# Substitutions in a minibinder against a DUF4252 domain

A lysine stands on one β-strand of this target, with acidic side chains on one side and a patch of valine, isoleucine and leucine on the other. The target is a DUF4252 domain-containing protein from Cytophagales bacterium WSM2-2, and a 66-residue minibinder meets it with a short strand and two helices.

Target sequence: MKQLLTIAFLVFSMTAFSQTLKEKQALANVSLESAEKTLKEATGKDIKIEIDTKSFSGDMDAIDYLQSRATKVANGISKLCYNDIGKNAFNGKKITKIKLVNLSTGKKSIVIANGVLIVTNNTSSENYQEDEIKDVIENML

Starting binder: DEYEVLVNVEGMNTDELIELVEAIIAMLESDYEEADEEERESIRAVLAEAYAYLGELLRQRAEENQ

Folding the sequences together gives this model.
Amino acid sequence: MKQLLTIAFLVFSMTAFSQTLKEKQALANVSLESAEKTLKEATGKDIKIEIDTKSFSGDMDAIDYLQSRATKVANGISKLCYNDIGKNAFNGKKITKIKLVNLSTGKKSIVIANGVLIVTNNTSSENYQEDEIKDVIENML
Amino acid sequence: DEYEVLVNVEGMNTDELIELVEAIIAMLESDYEEADEEERESIRAVLAEAYAYLGELLRQRAEENQ
Repeated sequence: MKQLLTIAFLVFSMTAFSQTLKEKQALANVSLESAEKTLKEATGKDIKIEIDTKSFSGDMDAIDYLQSRATKVANGISKLCYNDIGKNAFNGKKITKIKLVNLSTGKKSIVIANGVLIVTNNTSSENYQEDEIKDVIENML
Repeated sequence: DEYEVLVNVEGMNTDELIELVEAIIAMLESDYEEADEEERESIRAVLAEAYAYLGELLRQRAEENQ
């Protein structure tokens, strides 16, 4: 009885740790600097891109797609901010942070809350393209 | 100044909205743990709105399942 419970606990703990470590290493390899530079050039503002790392647990395909997501968000915003009208409208929302979130349901969304642009994707079926990012955000302004 | 929340949730049913709001709450709770005091106050305000909205969605789902 005690040995069985101890073994089950260790197996569960080792499995969770192994997935978490592999995921943390993959997340650390995602480069956000280029997308953040694109945002600075497009908006004139320092906007930080952050990853909601917990929402990606168990989903290595979503993690592998993260750099493409960051690029598409930055490029979509860059398209929106091509002229002063779009740029002023976007900057009027005072976004300081973009948060990339994974959701397994297959529905994607964009939420603006308290200066945070929250982009939620499922990489298996419902990923935003950069023109979609532009159009969705434009309609929220 | 009041906090502004804008949501684009085109085509989501009540269950899908609940799942989304729960994901956003989980993200905000994680950010809260890592934030400084000024940022935490800001996050608490958004969390309060997210919890209230979740409550509304849960009530709506209960009505839909009657």

Every structure and every effect on binding here comes from computational prediction, with nothing measured. Each candidate carries one substitution in the binder and is compared with the parent sequence, the best design up to that point.

## Met12→Tyr

Problem: The binder's Met12 sits in a loop and rests against target Lys107. What does an aromatic ring do here?

Solution: The modelled interface deteriorates, and the candidate is dropped. It has no reliable placement on the target, perhaps because a rigid ring cannot follow the lysine as flexible methionine does.

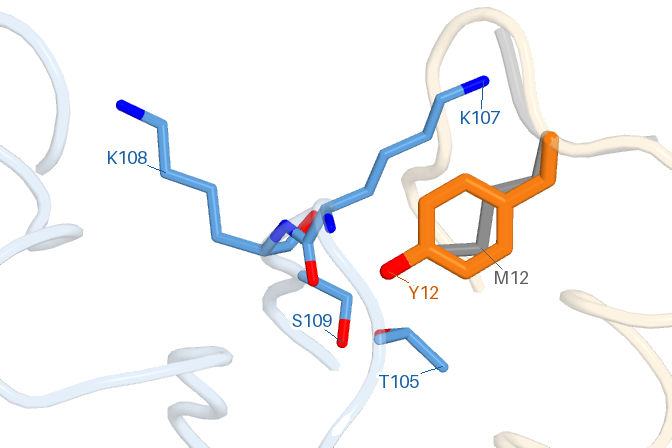
Met12→Tyr near target Thr105, Lys107, Lys108 and Ser109, with the old side chain gray, the new one orange and target residues blue. In every panel, a dashed line is a polar contact in that particular model; the text counts only contacts that most of the models share.

## Glu19→Ile

Problem: Glu19, on the binder's first helix, lies against target Leu103 and Thr105. How does a branched hydrocarbon compare?

Solution: The substitution is predicted to be harmless but no gain, so the parent sequence stays. Ile19 keeps the contact with Leu103 and loses Thr105, suggesting that packing on the leucine can suffice here without a charge.

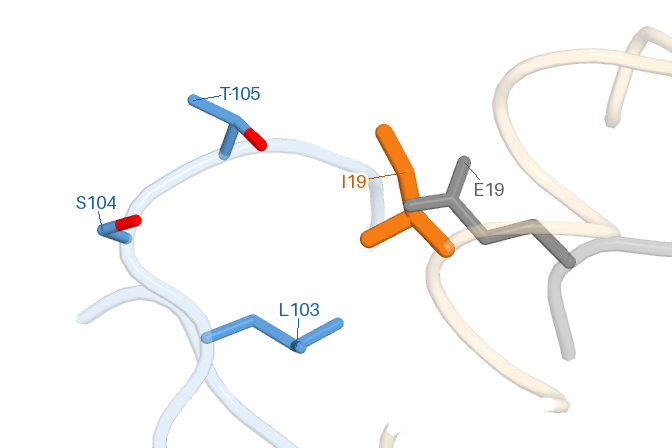
Glu19→Ile beside target Leu103, Ser104 and Thr105.

## Met27→Lys

Problem: Further along that helix, Met27 nestles among target Asp52, Lys99, Val101 and Ile118. Does lysine suit these neighbors?

Solution: This candidate is expected to reduce affinity and is set aside. Its binding position is uncertain. Despite the nearby aspartate, a charge is probably costly against valine and isoleucine.

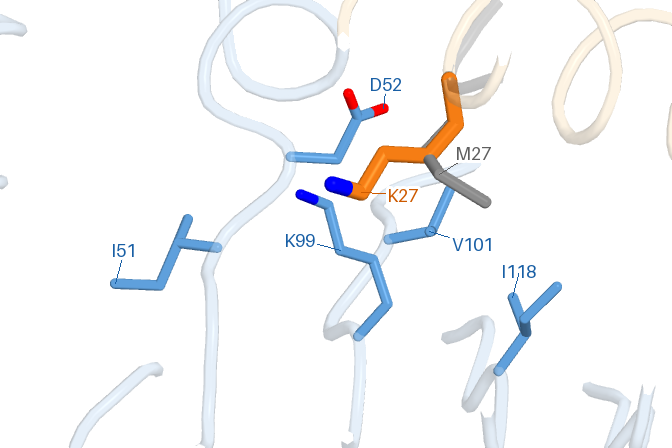
Met27→Lys, overlaid on the parent's pose, among target Ile51, Asp52, Lys99, Val101 and Ile118.

## Glu19→Lys

Problem: What happens if the binder's Glu19, against target Leu103 and Thr105, has its charge reversed?

Solution: The reversal is predicted to be harmful, and Glu19 stays. No dependable complex emerges. The adjoining target loop carries Lys107 and Lys108, so another positive charge may be unwelcome.

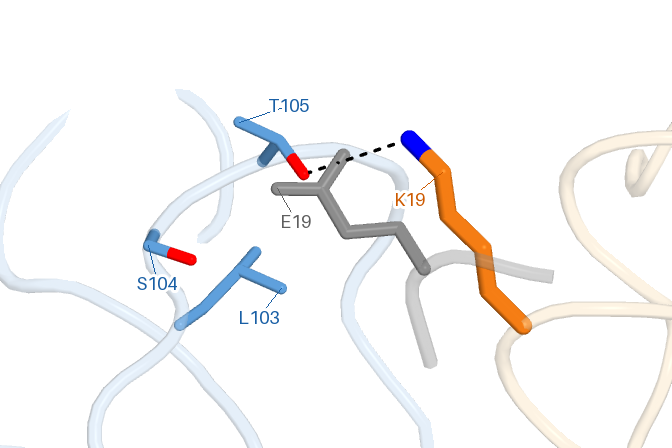
Glu19→Lys next to target Leu103, Ser104 and Thr105.

## Val46→Phe

Problem: Val46, on the binder's second helix, touches target Asn114. What comes of a much larger hydrophobic side chain?

Solution: The modelled interface improves, and this candidate becomes the parent sequence. Phe46 keeps Asn114 and also reaches target Ala113 and Ile118, likely covering nonpolar surface that valine is too short to meet.

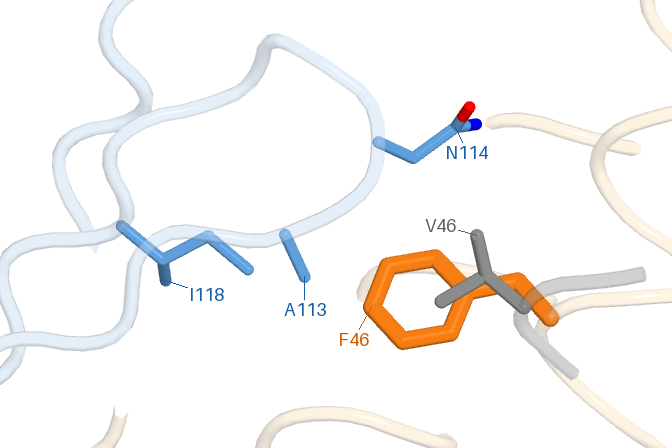
Val46→Phe with target Ala113, Asn114 and Ile118.

## Glu4→Val

Problem: Just before the binder's strand, Glu4 forms a salt bridge with target Lys93. How much does that charge matter?

Solution: Expected affinity is about the same, and the substitution is not kept. The binder shifts, leaving Val4 only grazing target Ile112, Ala113 and Asn114. The salt bridge appears dispensable, as ion pairs exposed to water often are.

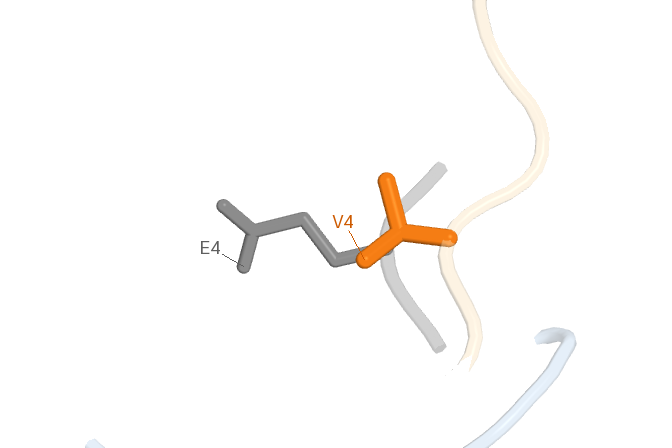
Glu4→Val, with the old binder overlaid on the new pose and no target residue near enough to draw.

## Val5→Trp

Problem: Val5, in the binder's strand, packs against target Ala113. How does the largest aromatic side chain fare there?

Solution: Tryptophan is predicted to be helpful and joins the parent sequence. Trp5 spans target Val111 and Ala113. Elsewhere, binder Leu6 gains packing against target Ile112 and binder Ile24 against target Ile118, while binder Phe46 moves from target Ile118 to Val116. The small alanine probably leaves room for a broad ring, with neighboring side chains settling around it.

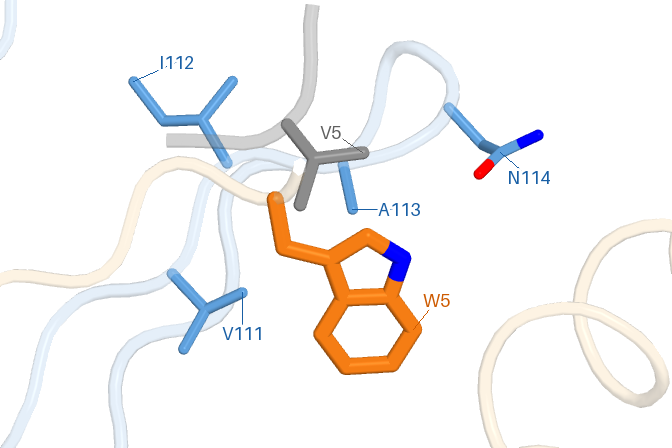
Val5→Trp by target Val111, Ile112, Ala113 and Asn114, with the old binder overlaid on the new pose.

## Val7→Trp

Problem: Two residues along the binder's strand, Val7 touches target Val111. What does the same substitution do here?

Solution: The modelled interface deteriorates sharply, so Val7 remains. The candidate finds no convincing way to dock. A plausible reading is that this position is already snug, and the ring would disturb the pairing of binder and target strands.

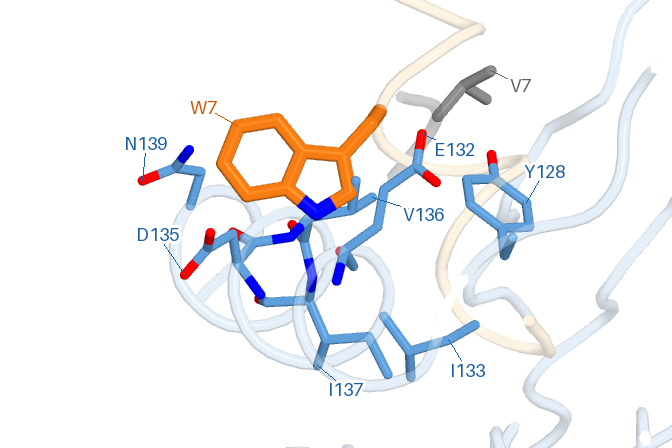
Val7→Trp, overlaid on the parent's pose, with target Tyr128, Glu132, Ile133, Asp135, Val136, Ile137 and Asn139.

## Tyr51→Glu

Problem: Tyr51, on the binder's second helix, has no consistent contact with the target. Does an acid there make a difference?

Solution: The substitution is predicted to be neutral and is not carried forward. Glu51 has no lasting target contact either, as fits a position outside the interface.

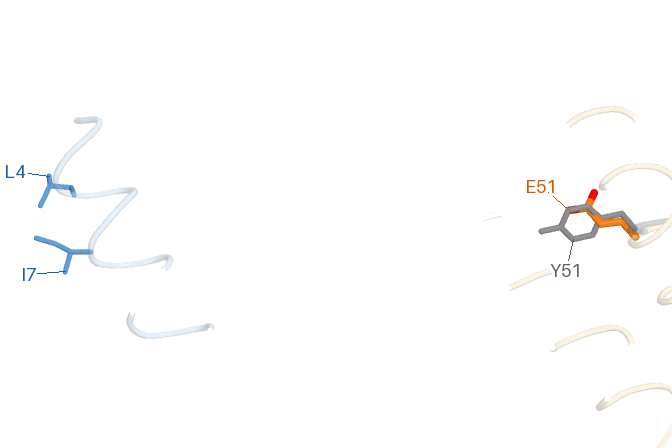
Tyr51→Glu, shown with target Leu4 and Ile7.

## Val9→Thr

Problem: Val9, in the loop after the binder's strand, also lacks a regular partner on the target. What if one methyl group becomes a hydroxyl?

Solution: Threonine is expected to enhance affinity, and the parent sequence takes it up. Thr9 makes no persistent target contact, so the contacts do not explain the gain.

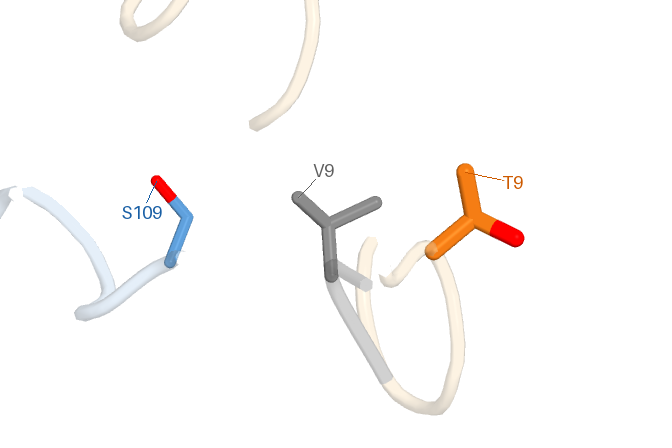
Val9→Thr near target Ser109.

## Phe46→Ile

Problem: The binder's Phe46 now lies against target Ala113, Asn114 and Val116. How does a smaller, branched side chain compare?

Solution: The modelled interface improves greatly, and Ile46 enters the parent sequence. It touches the same target residues. Binder Asn8 gains a backbone hydrogen bond to target Ser109, while binder Leu6 loses its packing on target Lys93 and binder Glu49 its hydrogen bond to target Asn114. Isoleucine may offer more reach than valine without the bulk of a ring, letting the binder seat better.

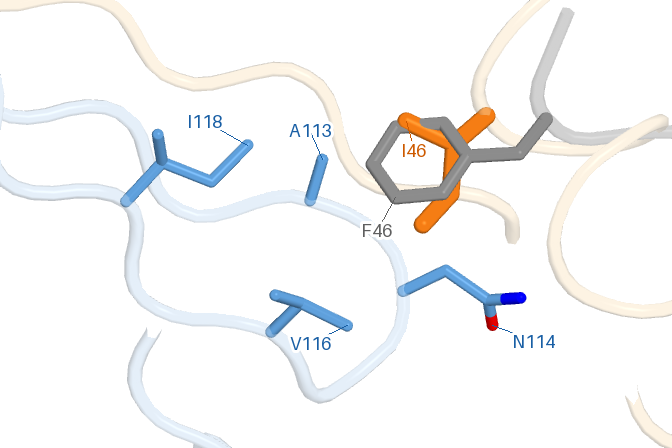
Phe46→Ile among target Ala113, Asn114, Val116 and Ile118.

## Glu19→Leu

Problem: In this parent sequence, the binder's Glu19 packs on target Leu103 and hydrogen-bonds to Thr105. Can leucine fill the role?

Solution: Leucine is predicted to be harmful and is not adopted. It only brushes target Leu103, Thr105 and Gly106, with no hydrogen bond. Isoleucine held on to Leu103, so shape may matter more than hydrophobicity, though it was tried in an earlier parent.

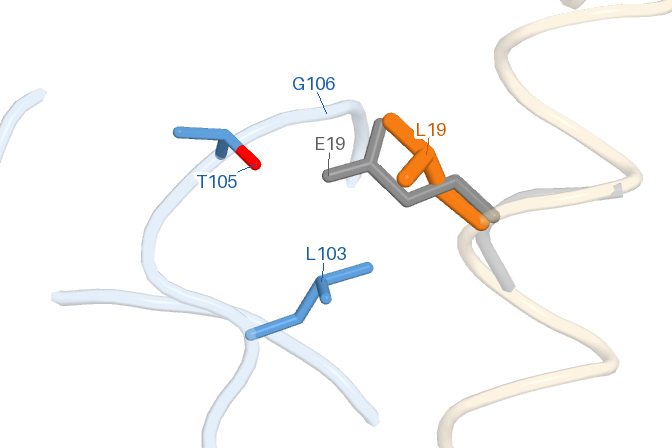
Glu19→Leu facing target Leu103, Thr105 and Gly106.

## Met27→Glu

Problem: The binder's Met27 still contacts target Asp52, Lys99, Val101 and Ile118. How does a negative charge fare beside that lysine?

Solution: Expected affinity falls steeply, and methionine is retained. The complex cannot be modelled with confidence. Charges of both signs have now fared poorly, suggesting that this partly hydrophobic hollow needs an uncharged occupant.

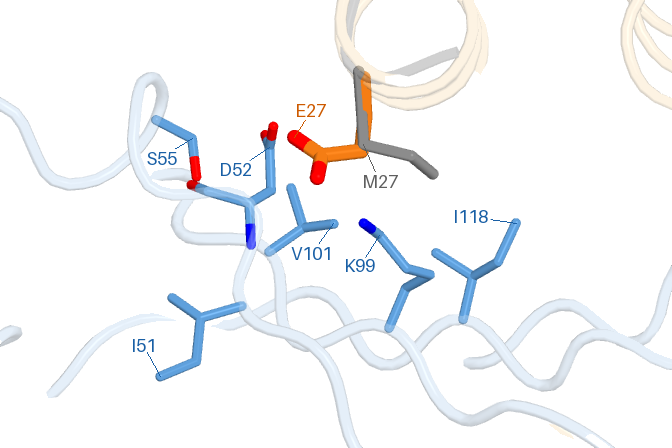
Met27→Glu, overlaid on the parent's pose, among target Ile51, Asp52, Ser55, Lys99, Val101 and Ile118.

## Asp31→Tyr

Problem: Asp31, on the binder's first helix, forms a salt bridge with target Lys99 but sits near the like charges of target Glu50 and Asp52. What happens with a neutral aromatic?

Solution: The substitution is predicted to be very harmful and is discarded. No trustworthy binding arrangement appears. Losing the salt bridge and adding bulk probably outweigh any relief from repulsion.

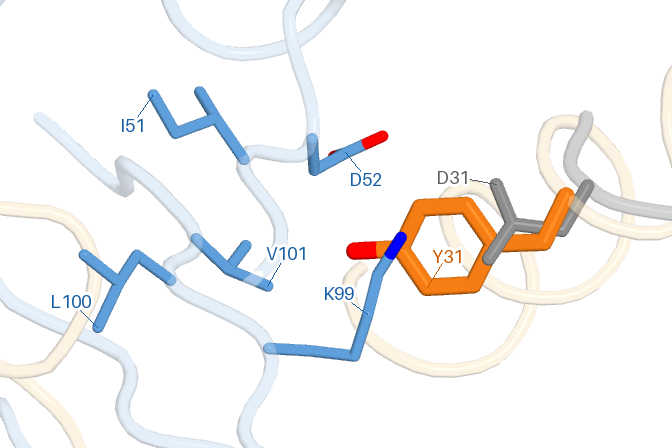
Asp31→Tyr, overlaid on the parent's pose, by target Ile51, Asp52, Lys99, Leu100 and Val101.

## Leu20→Thr

Problem: Leu20, on the binder's first helix, packs against target Ser109 and Thr120. Does a small polar residue suit these polar partners?

Solution: The modelled interface deteriorates badly, and Leu20 stays. Thr20 scarcely reaches target Lys107 and Ser109. Binder Asn8 loses its hydrogen bond to target Ser109, and binder Glu19 and Ile24 come away from target Leu103 and Ile118, respectively. New contacts from binder Leu6 to target Lys93 and binder Glu34 to target Lys54 do not compensate. Leucine's bulk likely keeps the helix seated.

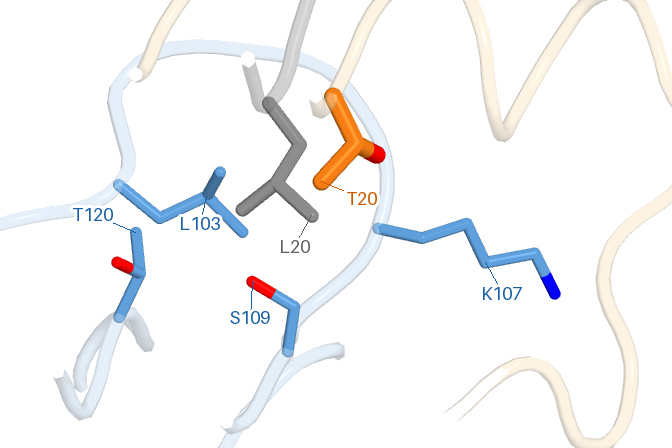
Leu20→Thr with target Leu103, Lys107, Ser109 and Thr120.

## Asp31→Glu

Problem: The binder's Asp31 pairs with target Lys99, close to target Glu50 and Asp52. What if the charge stays but the side chain grows by one carbon?

Solution: This is expected to reduce affinity greatly, so the parent sequence keeps aspartate. The candidate's placement is unreliable. Charge alone seems insufficient: the shorter side chain may be what reaches the lysine without crowding the target's acids.

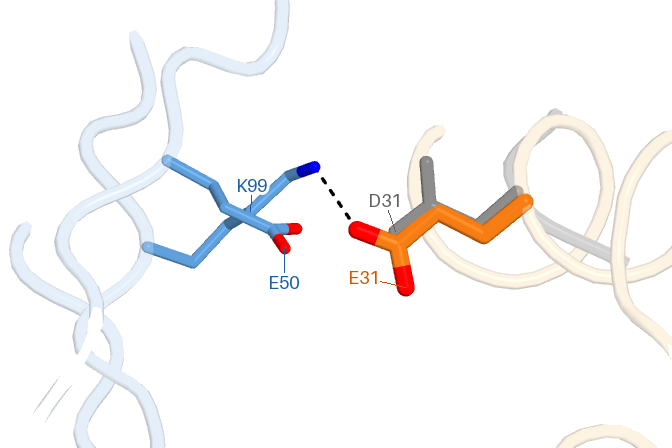
Asp31→Glu beside target Glu50 and Lys99.

## Glu19→Gly

Problem: The binder's Glu19 rests on target Leu103 and hydrogen-bonds to Thr105. What follows from removing its side chain altogether?

Solution: Glycine is predicted to be strongly harmful and is rejected. Only a faint contact with Leu103 survives. Beyond the lost packing and hydrogen bond, glycine's flexibility may loosen the helix.

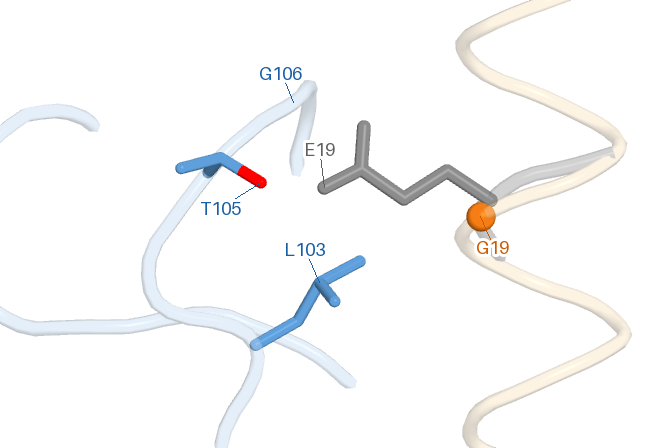
Glu19→Gly near target Leu103, Thr105 and Gly106.

## Ile24→Trp

Problem: Ile24, in the binder's first helix, sits against target Val111 and Ile118. What does a larger side chain do on this hydrophobic patch?

Solution: The modelled interface deteriorates severely, leaving the parent sequence as it is. No credible docked structure results. Isoleucine probably fills the space already, and tryptophan would push the helix off the sheet.

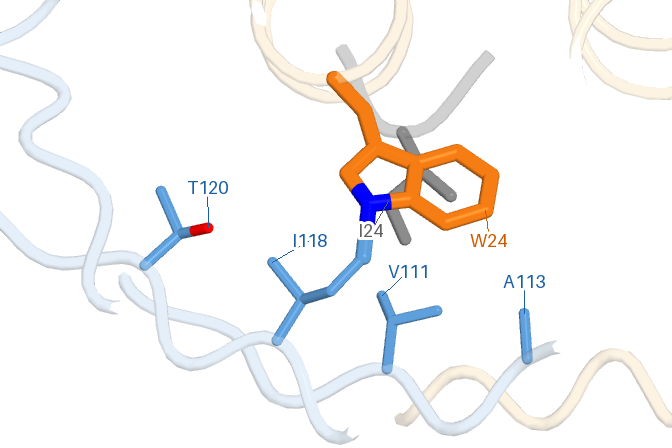
Ile24→Trp among target Val111, Ala113, Ile118 and Thr120.

## Glu19→Ser

Problem: Can a short hydroxyl side chain stand in for the binder's Glu19 against target Leu103 and Thr105?

Solution: Serine is expected to reduce affinity, and Glu19 is kept. Ser19 makes only glancing contact with Leu103 and no hydrogen bond to Thr105, although binder Glu4 gains packing against target Lys93. Serine is likely too short for either job.

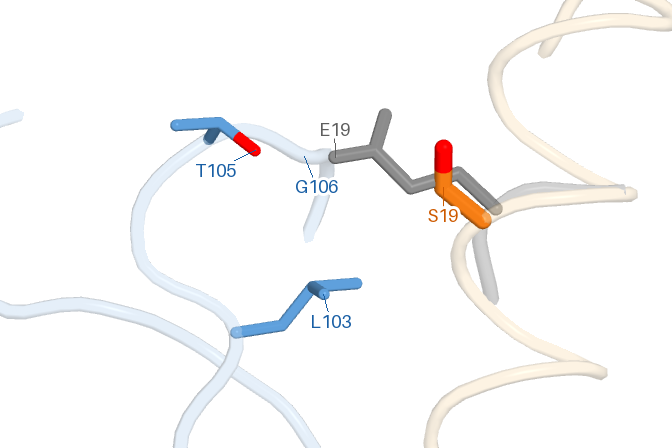
Glu19→Ser by target Leu103, Thr105 and Gly106.

## The resulting design

The best design overall combines Val5→Trp, Val9→Thr and Val46→Ile. Its modelled interface is far better than that of the starting binder, and is predicted with confidence.

Final binder: DEYEWLVNTEGMNTDELIELVEAIIAMLESDYEEADEEERESIRAILAEAYAYLGELLRQRAEENQ

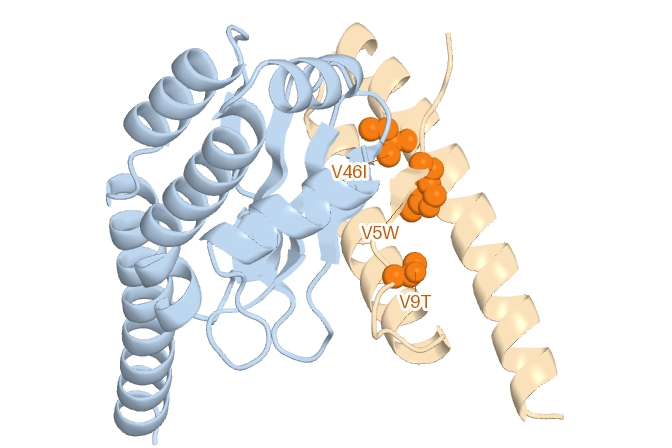
The final complex, with the target pale blue, the binder pale orange and the side chains that differ from the start as orange spheres.

## What this target wants from a binder

The predictions favor a binder strand that pairs with the target's sheet, through backbone hydrogen bonds from binder Leu6 and Asn8 to target Ile112 and Ile110. Around it, they favor hydrophobic side chains of the proper size: a broad tryptophan at binder position 5 over target Val111 and Ala113, a compact valine at 7, and isoleucine at 46 against target Ala113, Asn114 and Val116.

On the binder's first helix, the modelled interface rests on Leu20 against target Ser109 and Thr120, Ile24 against Val111 and Ile118, and uncharged Met27 by Val101. Short, acidic Asp31 is preferred opposite target Lys99. Binder position 19 does best with a side chain that stays against target Leu103, and glutamate can also hydrogen-bond to Thr105. Threonine is favored at binder position 9 for reasons the contacts leave open, while positions 4 and 51 tolerate the substitutions tried.

The predictions argue against large rings at binder positions 7, 12, 24 and 31, either charge at 27, a longer acid at 31, small side chains at 19 and 20, and lysine or leucine at 19.